Engineer: A methionine on one of the target's helices sits in the middle of this site. The target is an Imm11 family protein from Lachnospiraceae, and the binder is a two-helix, 63-residue minibinder.

Target: MYFIMEEDKRIQNRIRFKDIESNVAYEFEDNELSQIQDISVLFMKGNCDSVYPDVIETPVFMVSDRLKVLLEPYDSDVFYRRVALNQVEEQKQKMYWLLLTEKIECLDEKTEYYPNGWNKRIVLNRKRIGTRRIFKVKGIMTPKILVHVDVAESIMRRDFDGISFHPVELCQEEW

Starting binder: DLVRLLIAIMAAIQELRWRLRRSQRRGASARAIRRVERRLRRAQRLWRRVRRQYVGYEDPADD

The two are predicted to dock like this:
């Protein structure tokens, strides 16, 4: 049983990024290590009440330091690159991590697409996932982080903020 | 269906955590916060009970 892990879009007064160059966003989407190694600091804008969620999805996918510590033991093929989020006005710095992993060719033939190429119905092939508990899916228009139910449960037992989980359809397994 | 029940309880836990966080940030009364916390703890206990019954469904990969 697998879930898409996303930022909770309902968060009010979410911290915002200050002036992100477009080439930075492309580096994250392409997931190329050599192109993203230069990113160590990002600048934020907000106020003293601004919320830093444990999953940041836009403009780039990142996890909080607390969440990275929890996730790190699950998969040896998942790498984490440190990024400092600096809010100069409030003299705050937060440690976040880019989640770097291979995109897996695990879409099943039952996956349906709209005429414009966007995914209408995502179906994963369980055998192609293997023993992975944290992974990315190749062929999805928006990069998504998928987690095994054990990972989702571990997160939900703890006091994390701003995370949502959405179940994903599997082929060759009963619900 | 145990899978659908498990997913429904996870959705309830996520909603209760969001409400709890929102209430805390807005400075809701201690009574209102405790009410949400009790519902969250009940949902978490139910999740663990259902999950224990479901251990054998994690994934039969071979068919």

Analyst: That is the target's Met156, covered by binder Met10, Ile13 and Gln14 on the first helix. The second helix meets target Val149, Asp150 and Glu153. All structures and binding effects here are computed, so experiments could tell a different story.

Engineer: What do the binder mutations R17D, W18R and R51N do together?

Analyst: That design is predicted to bind much more weakly, and it has no reliable pose. Originally, Arg17 and Arg51 pair with target Asp159 and Asp150, while Trp18 rests on target Arg10. Losing those salt bridges and bringing like charges together may explain it.

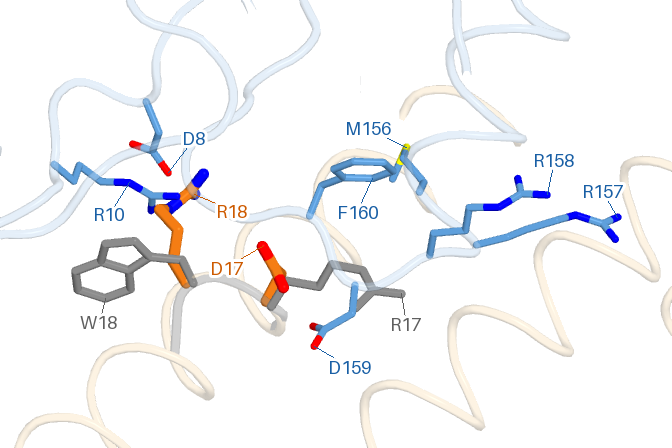
R17D and W18R laid onto the earlier pose, with old side chains gray, new ones orange, and target residues including Arg10 and Asp159 blue. These views use one predicted model apiece and draw its polar contacts as dashes; the discussion ignores those that don't recur across predictions.

Engineer: And R17H alone?

Analyst: It is predicted to bind more tightly and becomes the working design. Histidine keeps the hydrogen bonds to the backbone of target Met156 and Arg158 but gives up the salt bridge to Asp159, which binder Arg21 now packs against. That bridge appears dispensable.

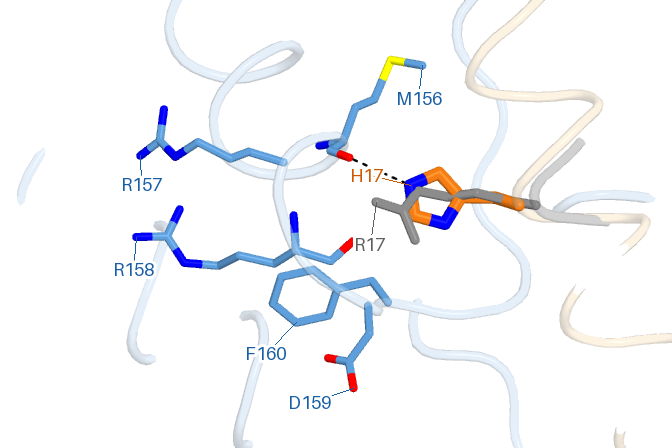
R17H beside target Met156, Arg158 and Asp159.

Engineer: What about W18Y with R51E?

Analyst: The pair is predicted to bind more weakly. Tyr18 keeps target Arg10 but loses Ile11, and the binder shifts. Glu51 replaces a salt bridge with a negative charge near target Asp150 and Glu153, so repulsion plausibly contributes.

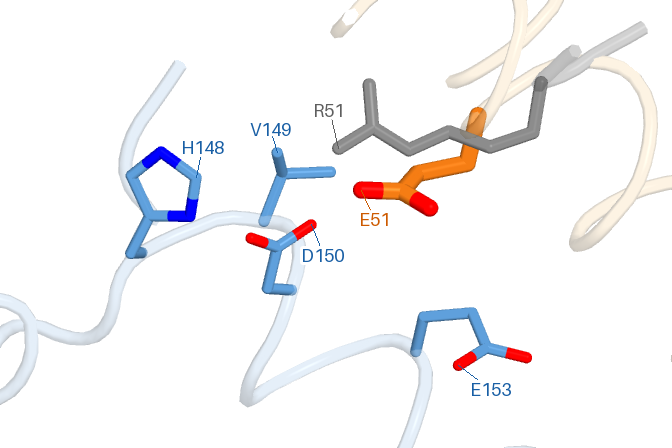
R51E near target Val149, Asp150 and Glu153.

Engineer: How does I13V fare?

Analyst: With valine, the design is predicted to bind more weakly. Both side chains touch target Met156, but valine is a carbon smaller and may cover it less well. Binder Arg48 also comes near the like-charged target Arg157.

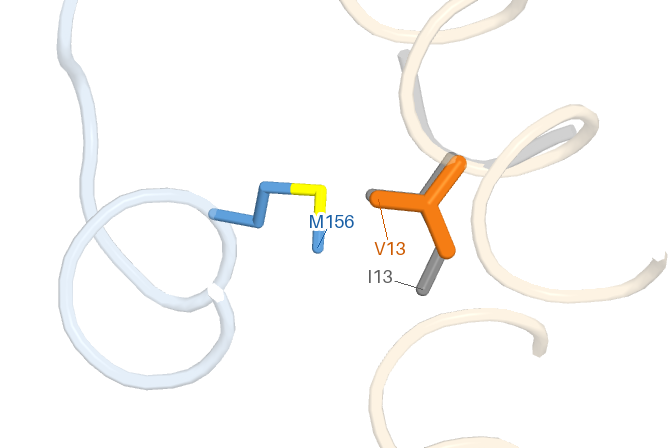
I13V beside target Met156.

Engineer: Suppose L6V comes with R21I.

Analyst: Predicted binding is much weaker. Val6 still meets target Met1, but Ile21 only grazes target Asp161 and lacks arginine's hydrogen bond to the Asp159 backbone. Binder His17 also trades its backbone bond with target Met156 for one with Phe160. Isoleucine may lack the reach, though either mutation could be responsible.

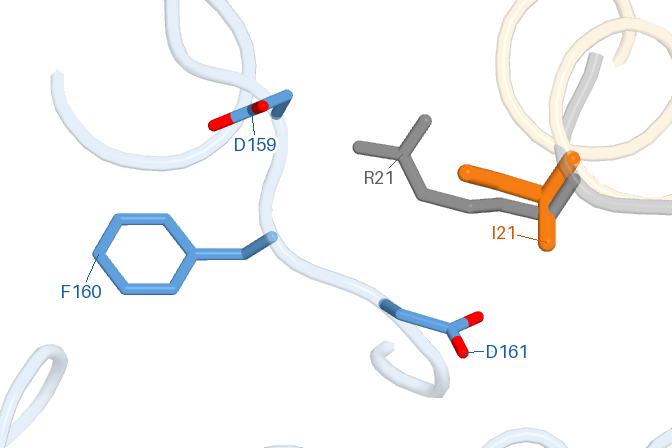
R21I near target Asp159, Phe160 and Asp161.

Engineer: And R21Y?

Analyst: It is predicted to bind about as tightly, so Arg21 stays. The ring lies against target Ile11 and Asp161, perhaps offsetting the lost bond to Asp159 and binder Arg25's lost contacts with target Val51 and Asp161.

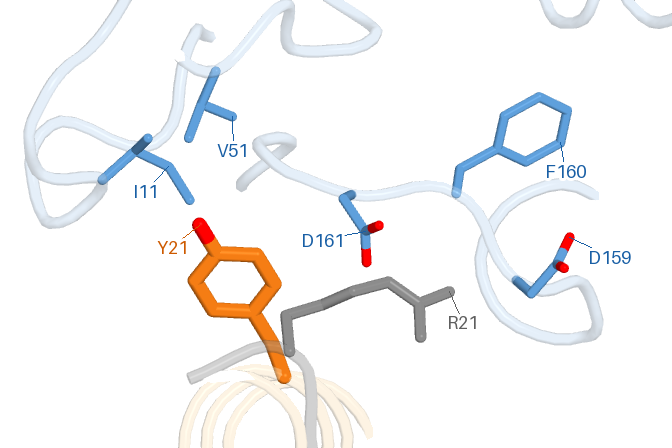
R21Y among target Ile11, Val51 and Asp161.

Engineer: What happens with Q14Y and W47N?

Analyst: This design is predicted to bind far more weakly, and its placement is uncertain. In the working design, Gln14 hydrogen-bonds to the backbone of target Phe165, and Trp47 covers target Val149 and Glu153. A bulky ring and a short amide may fit those respective spots poorly.

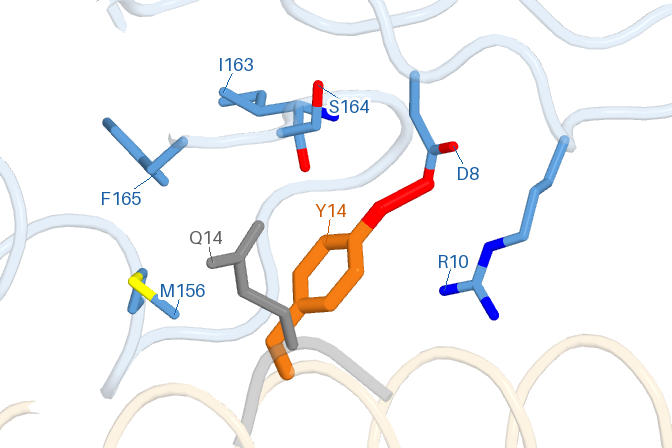
Q14Y with target Met156, Ser164 and Phe165.

Engineer: How about M10I and R26N?

Analyst: Together they yield a design predicted to bind more weakly. Ile10 touches target Phe3 and Met156, as methionine does, and position 26 loses only a glancing contact with target Gln12. The contacts don't explain the drop.

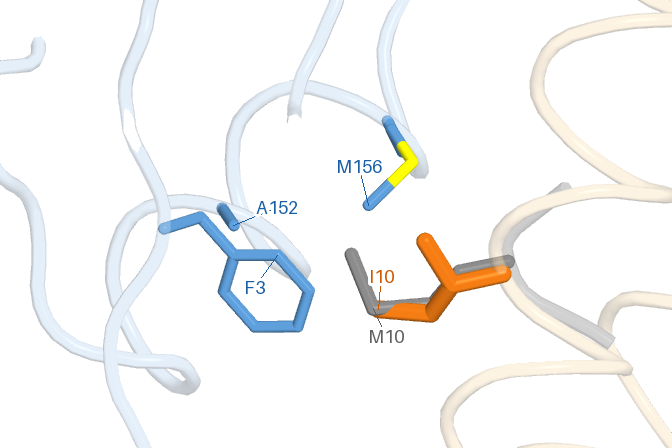
M10I beside target Phe3, Ala152 and Met156.

Engineer: What do W18F and W47K give?

Analyst: A design predicted to bind more tightly, so both carry forward. Phe18 stays on target Arg10 while releasing Ile11. Lys47 leaves target Val149 and forms a salt bridge with Glu153, despite Arg157 nearby. Binder Met10 now reaches target Val149 and Glu153, and binder Arg51 also meets Glu153. Lysine may suit this acidic patch, but its share of the gain isn't isolated.

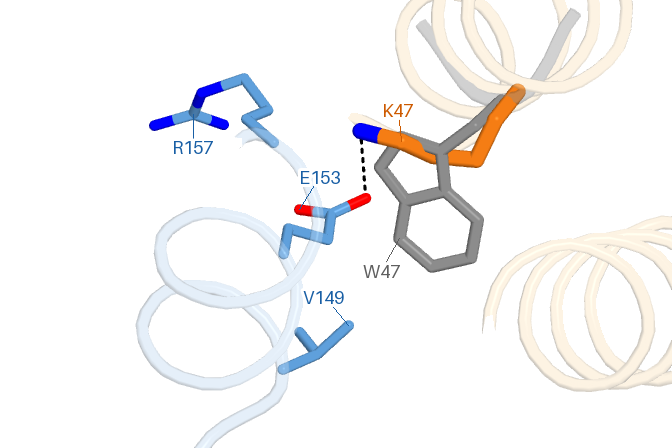
W47K near target Val149, Glu153 and Arg157.

Engineer: And F18Q with R51N?

Analyst: That combination is predicted to bind much more weakly, with no dependable pose. It removes the ring lying on target Arg10 and the charge pairing with target Asp150 and Glu153. Neutral amides probably replace neither well.

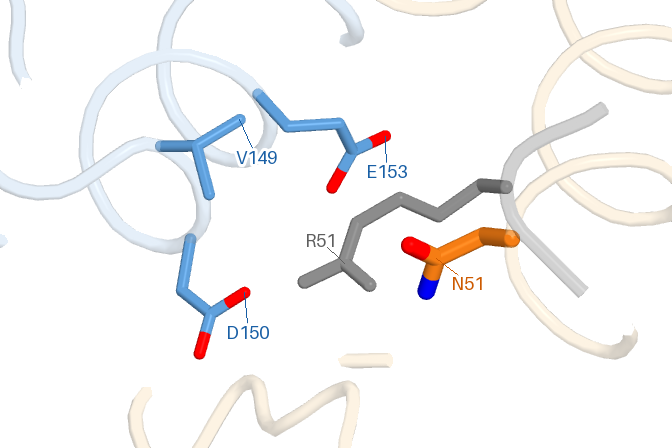
R51N with target Val149, Asp150 and Glu153.

Engineer: What about I13N and E58I?

Analyst: The result is predicted to bind more weakly. Polar Asn13 loses hold of target Met156, while Ile58, in the binder's tail, merely brushes target Asp150, where glutamate has no lasting contact. Alongside I13V, this suggests position 13 needs enough nonpolar bulk.

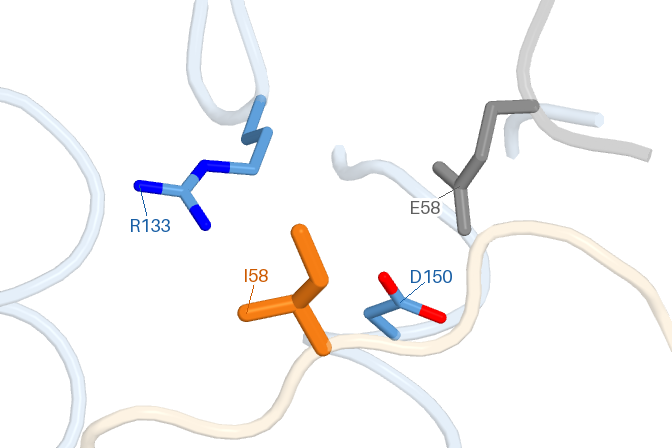
E58I near target Arg133 and Asp150, with the old binder laid onto the new pose.

Engineer: How do V3E and H17L fare?

Analyst: With both, the binder is predicted to bind more tightly, and they join the working design. Position 3 touches target Met1 either way. Leu17 packs against target Met156 instead of bonding to its backbone, and binder Arg21 gains a bond to the target's Phe160 backbone. Nonpolar cover for the methionine may help, though Glu3 could contribute too.

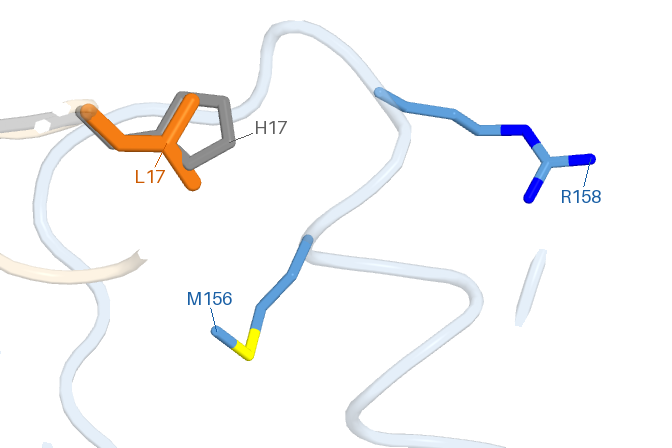
H17L beside target Met156 and Arg158.

Engineer: What does R21Y do in this background?

Analyst: Predicted binding is essentially unchanged, and Arg21 remains. Tyrosine exchanges backbone bonds to target Arg158, Asp159 and Phe160 for packing on Ile11, while still touching Asp161. Binder Arg25 moves from target Val51 and Asp161 to the Asp49 backbone. The trade seems even.

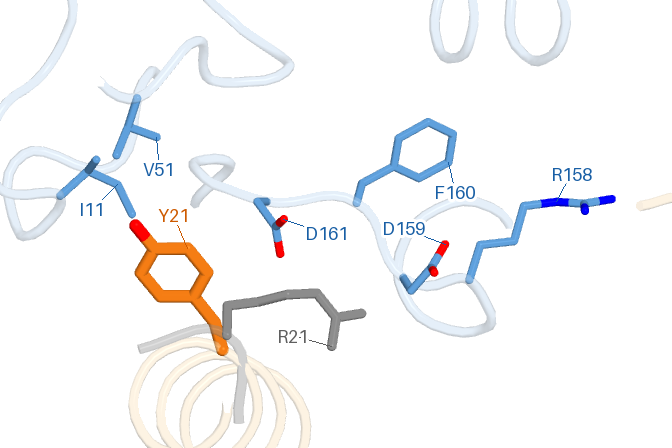
R21Y with target Ile11 and Arg158 through Asp161.

Engineer: And Q14L with K47R?

Analyst: That design is predicted to bind more weakly. Arg47 reproduces lysine's contacts. Leu14 still sits against target Met156 and Phe165, but its side chain cannot hydrogen-bond to the backbone, and binder Met10 loses target Glu153. The missing bond is a likely cause, though the mutations aren't separated.

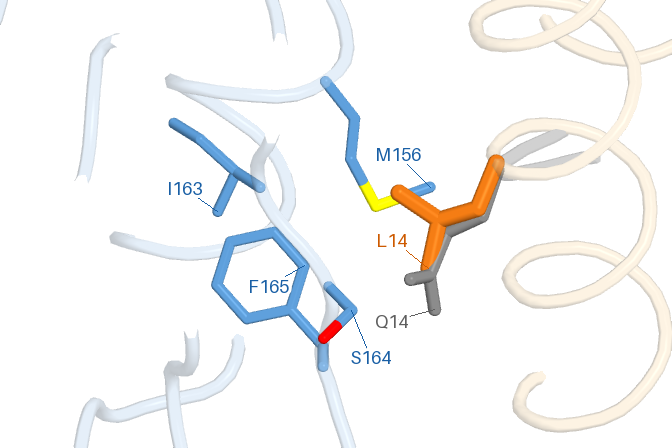
Q14L beside target Met156, Ser164 and Phe165.

Engineer: What about R21Y, V55F and A61I together?

Analyst: The design is predicted to bind more tightly, and all three are kept. Tyr21 again swaps backbone bonds for target Ile11. Val55 and Ala61 have no stable partners, whereas Phe55 reaches target Met1 and Val149, and Ile61 lies on target Pro73 and Tyr74. Binder Asp59 also hydrogen-bonds to that tyrosine. Since R21Y alone changes little, the added nonpolar contact at 55 and 61 probably matters most.

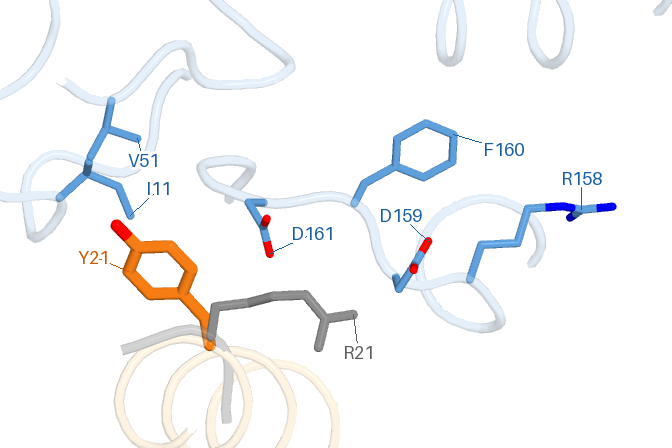
R21Y near target Ile11, Val51 and Asp161.

Engineer: How does Q14Y fare with Y54L?

Analyst: It is predicted to bind far more weakly. Tyr14 hydrogen-bonds to target Asp8 and Arg10 but abandons Met156 and the Phe165 backbone. Leu54 scarcely reaches target Met1, which tyrosine packs against. Binder Phe55 loses Met1 too, and binder Asp59 loses target Tyr74. The new bonds apparently cannot repay those losses.

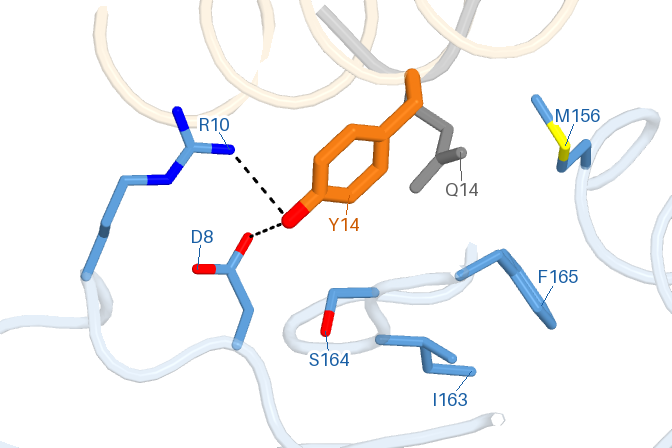
Q14Y among target Asp8, Arg10, Met156 and Phe165.

Engineer: Which design is best overall?

Analyst: The one carrying V3E, R17L, W18F, R21Y, W47K, V55F and A61I. It is predicted to bind far more tightly than the start, with a confidently modelled interface.

Final binder: DLERLLIAIMAAIQELLFRLYRSQRRGASARAIRRVERRLRRAQRLKRRVRRQYFGYEDPIDD

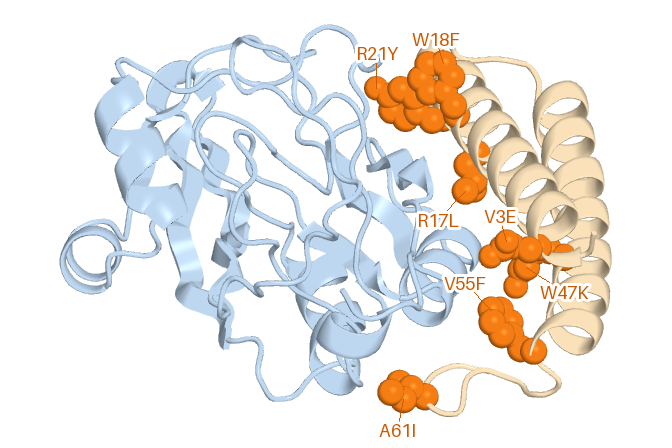
The final complex, with the target pale blue, the binder pale orange, and side chains that differ from the start as orange spheres.

Engineer: So what does this target want from a binder?

Analyst: The predictions favor nonpolar cover around target Met156, supplied by binder Met10, Ile13 and Leu17, with Gln14 bonding to the target's Phe165 backbone. They favor phenylalanine at binder position 18 against target Arg10, arginine or tyrosine at 21, and positive charges at 47 and 51 facing target Glu153 and Asp150. Aromatic rings at 54 and 55 cover target Met1, and a nonpolar residue at 61 extends the interface to target Pro73 and Tyr74.

They disfavor shrinking binder Ile13. With less certainty, because those mutations come in combinations, they also disfavor a polar residue at 13, replacing Gln14, isoleucine at 21, losing the ring at 18 or the positive charge at 51, and placing acids at 17 or 51 opposite the target's own acidic residues.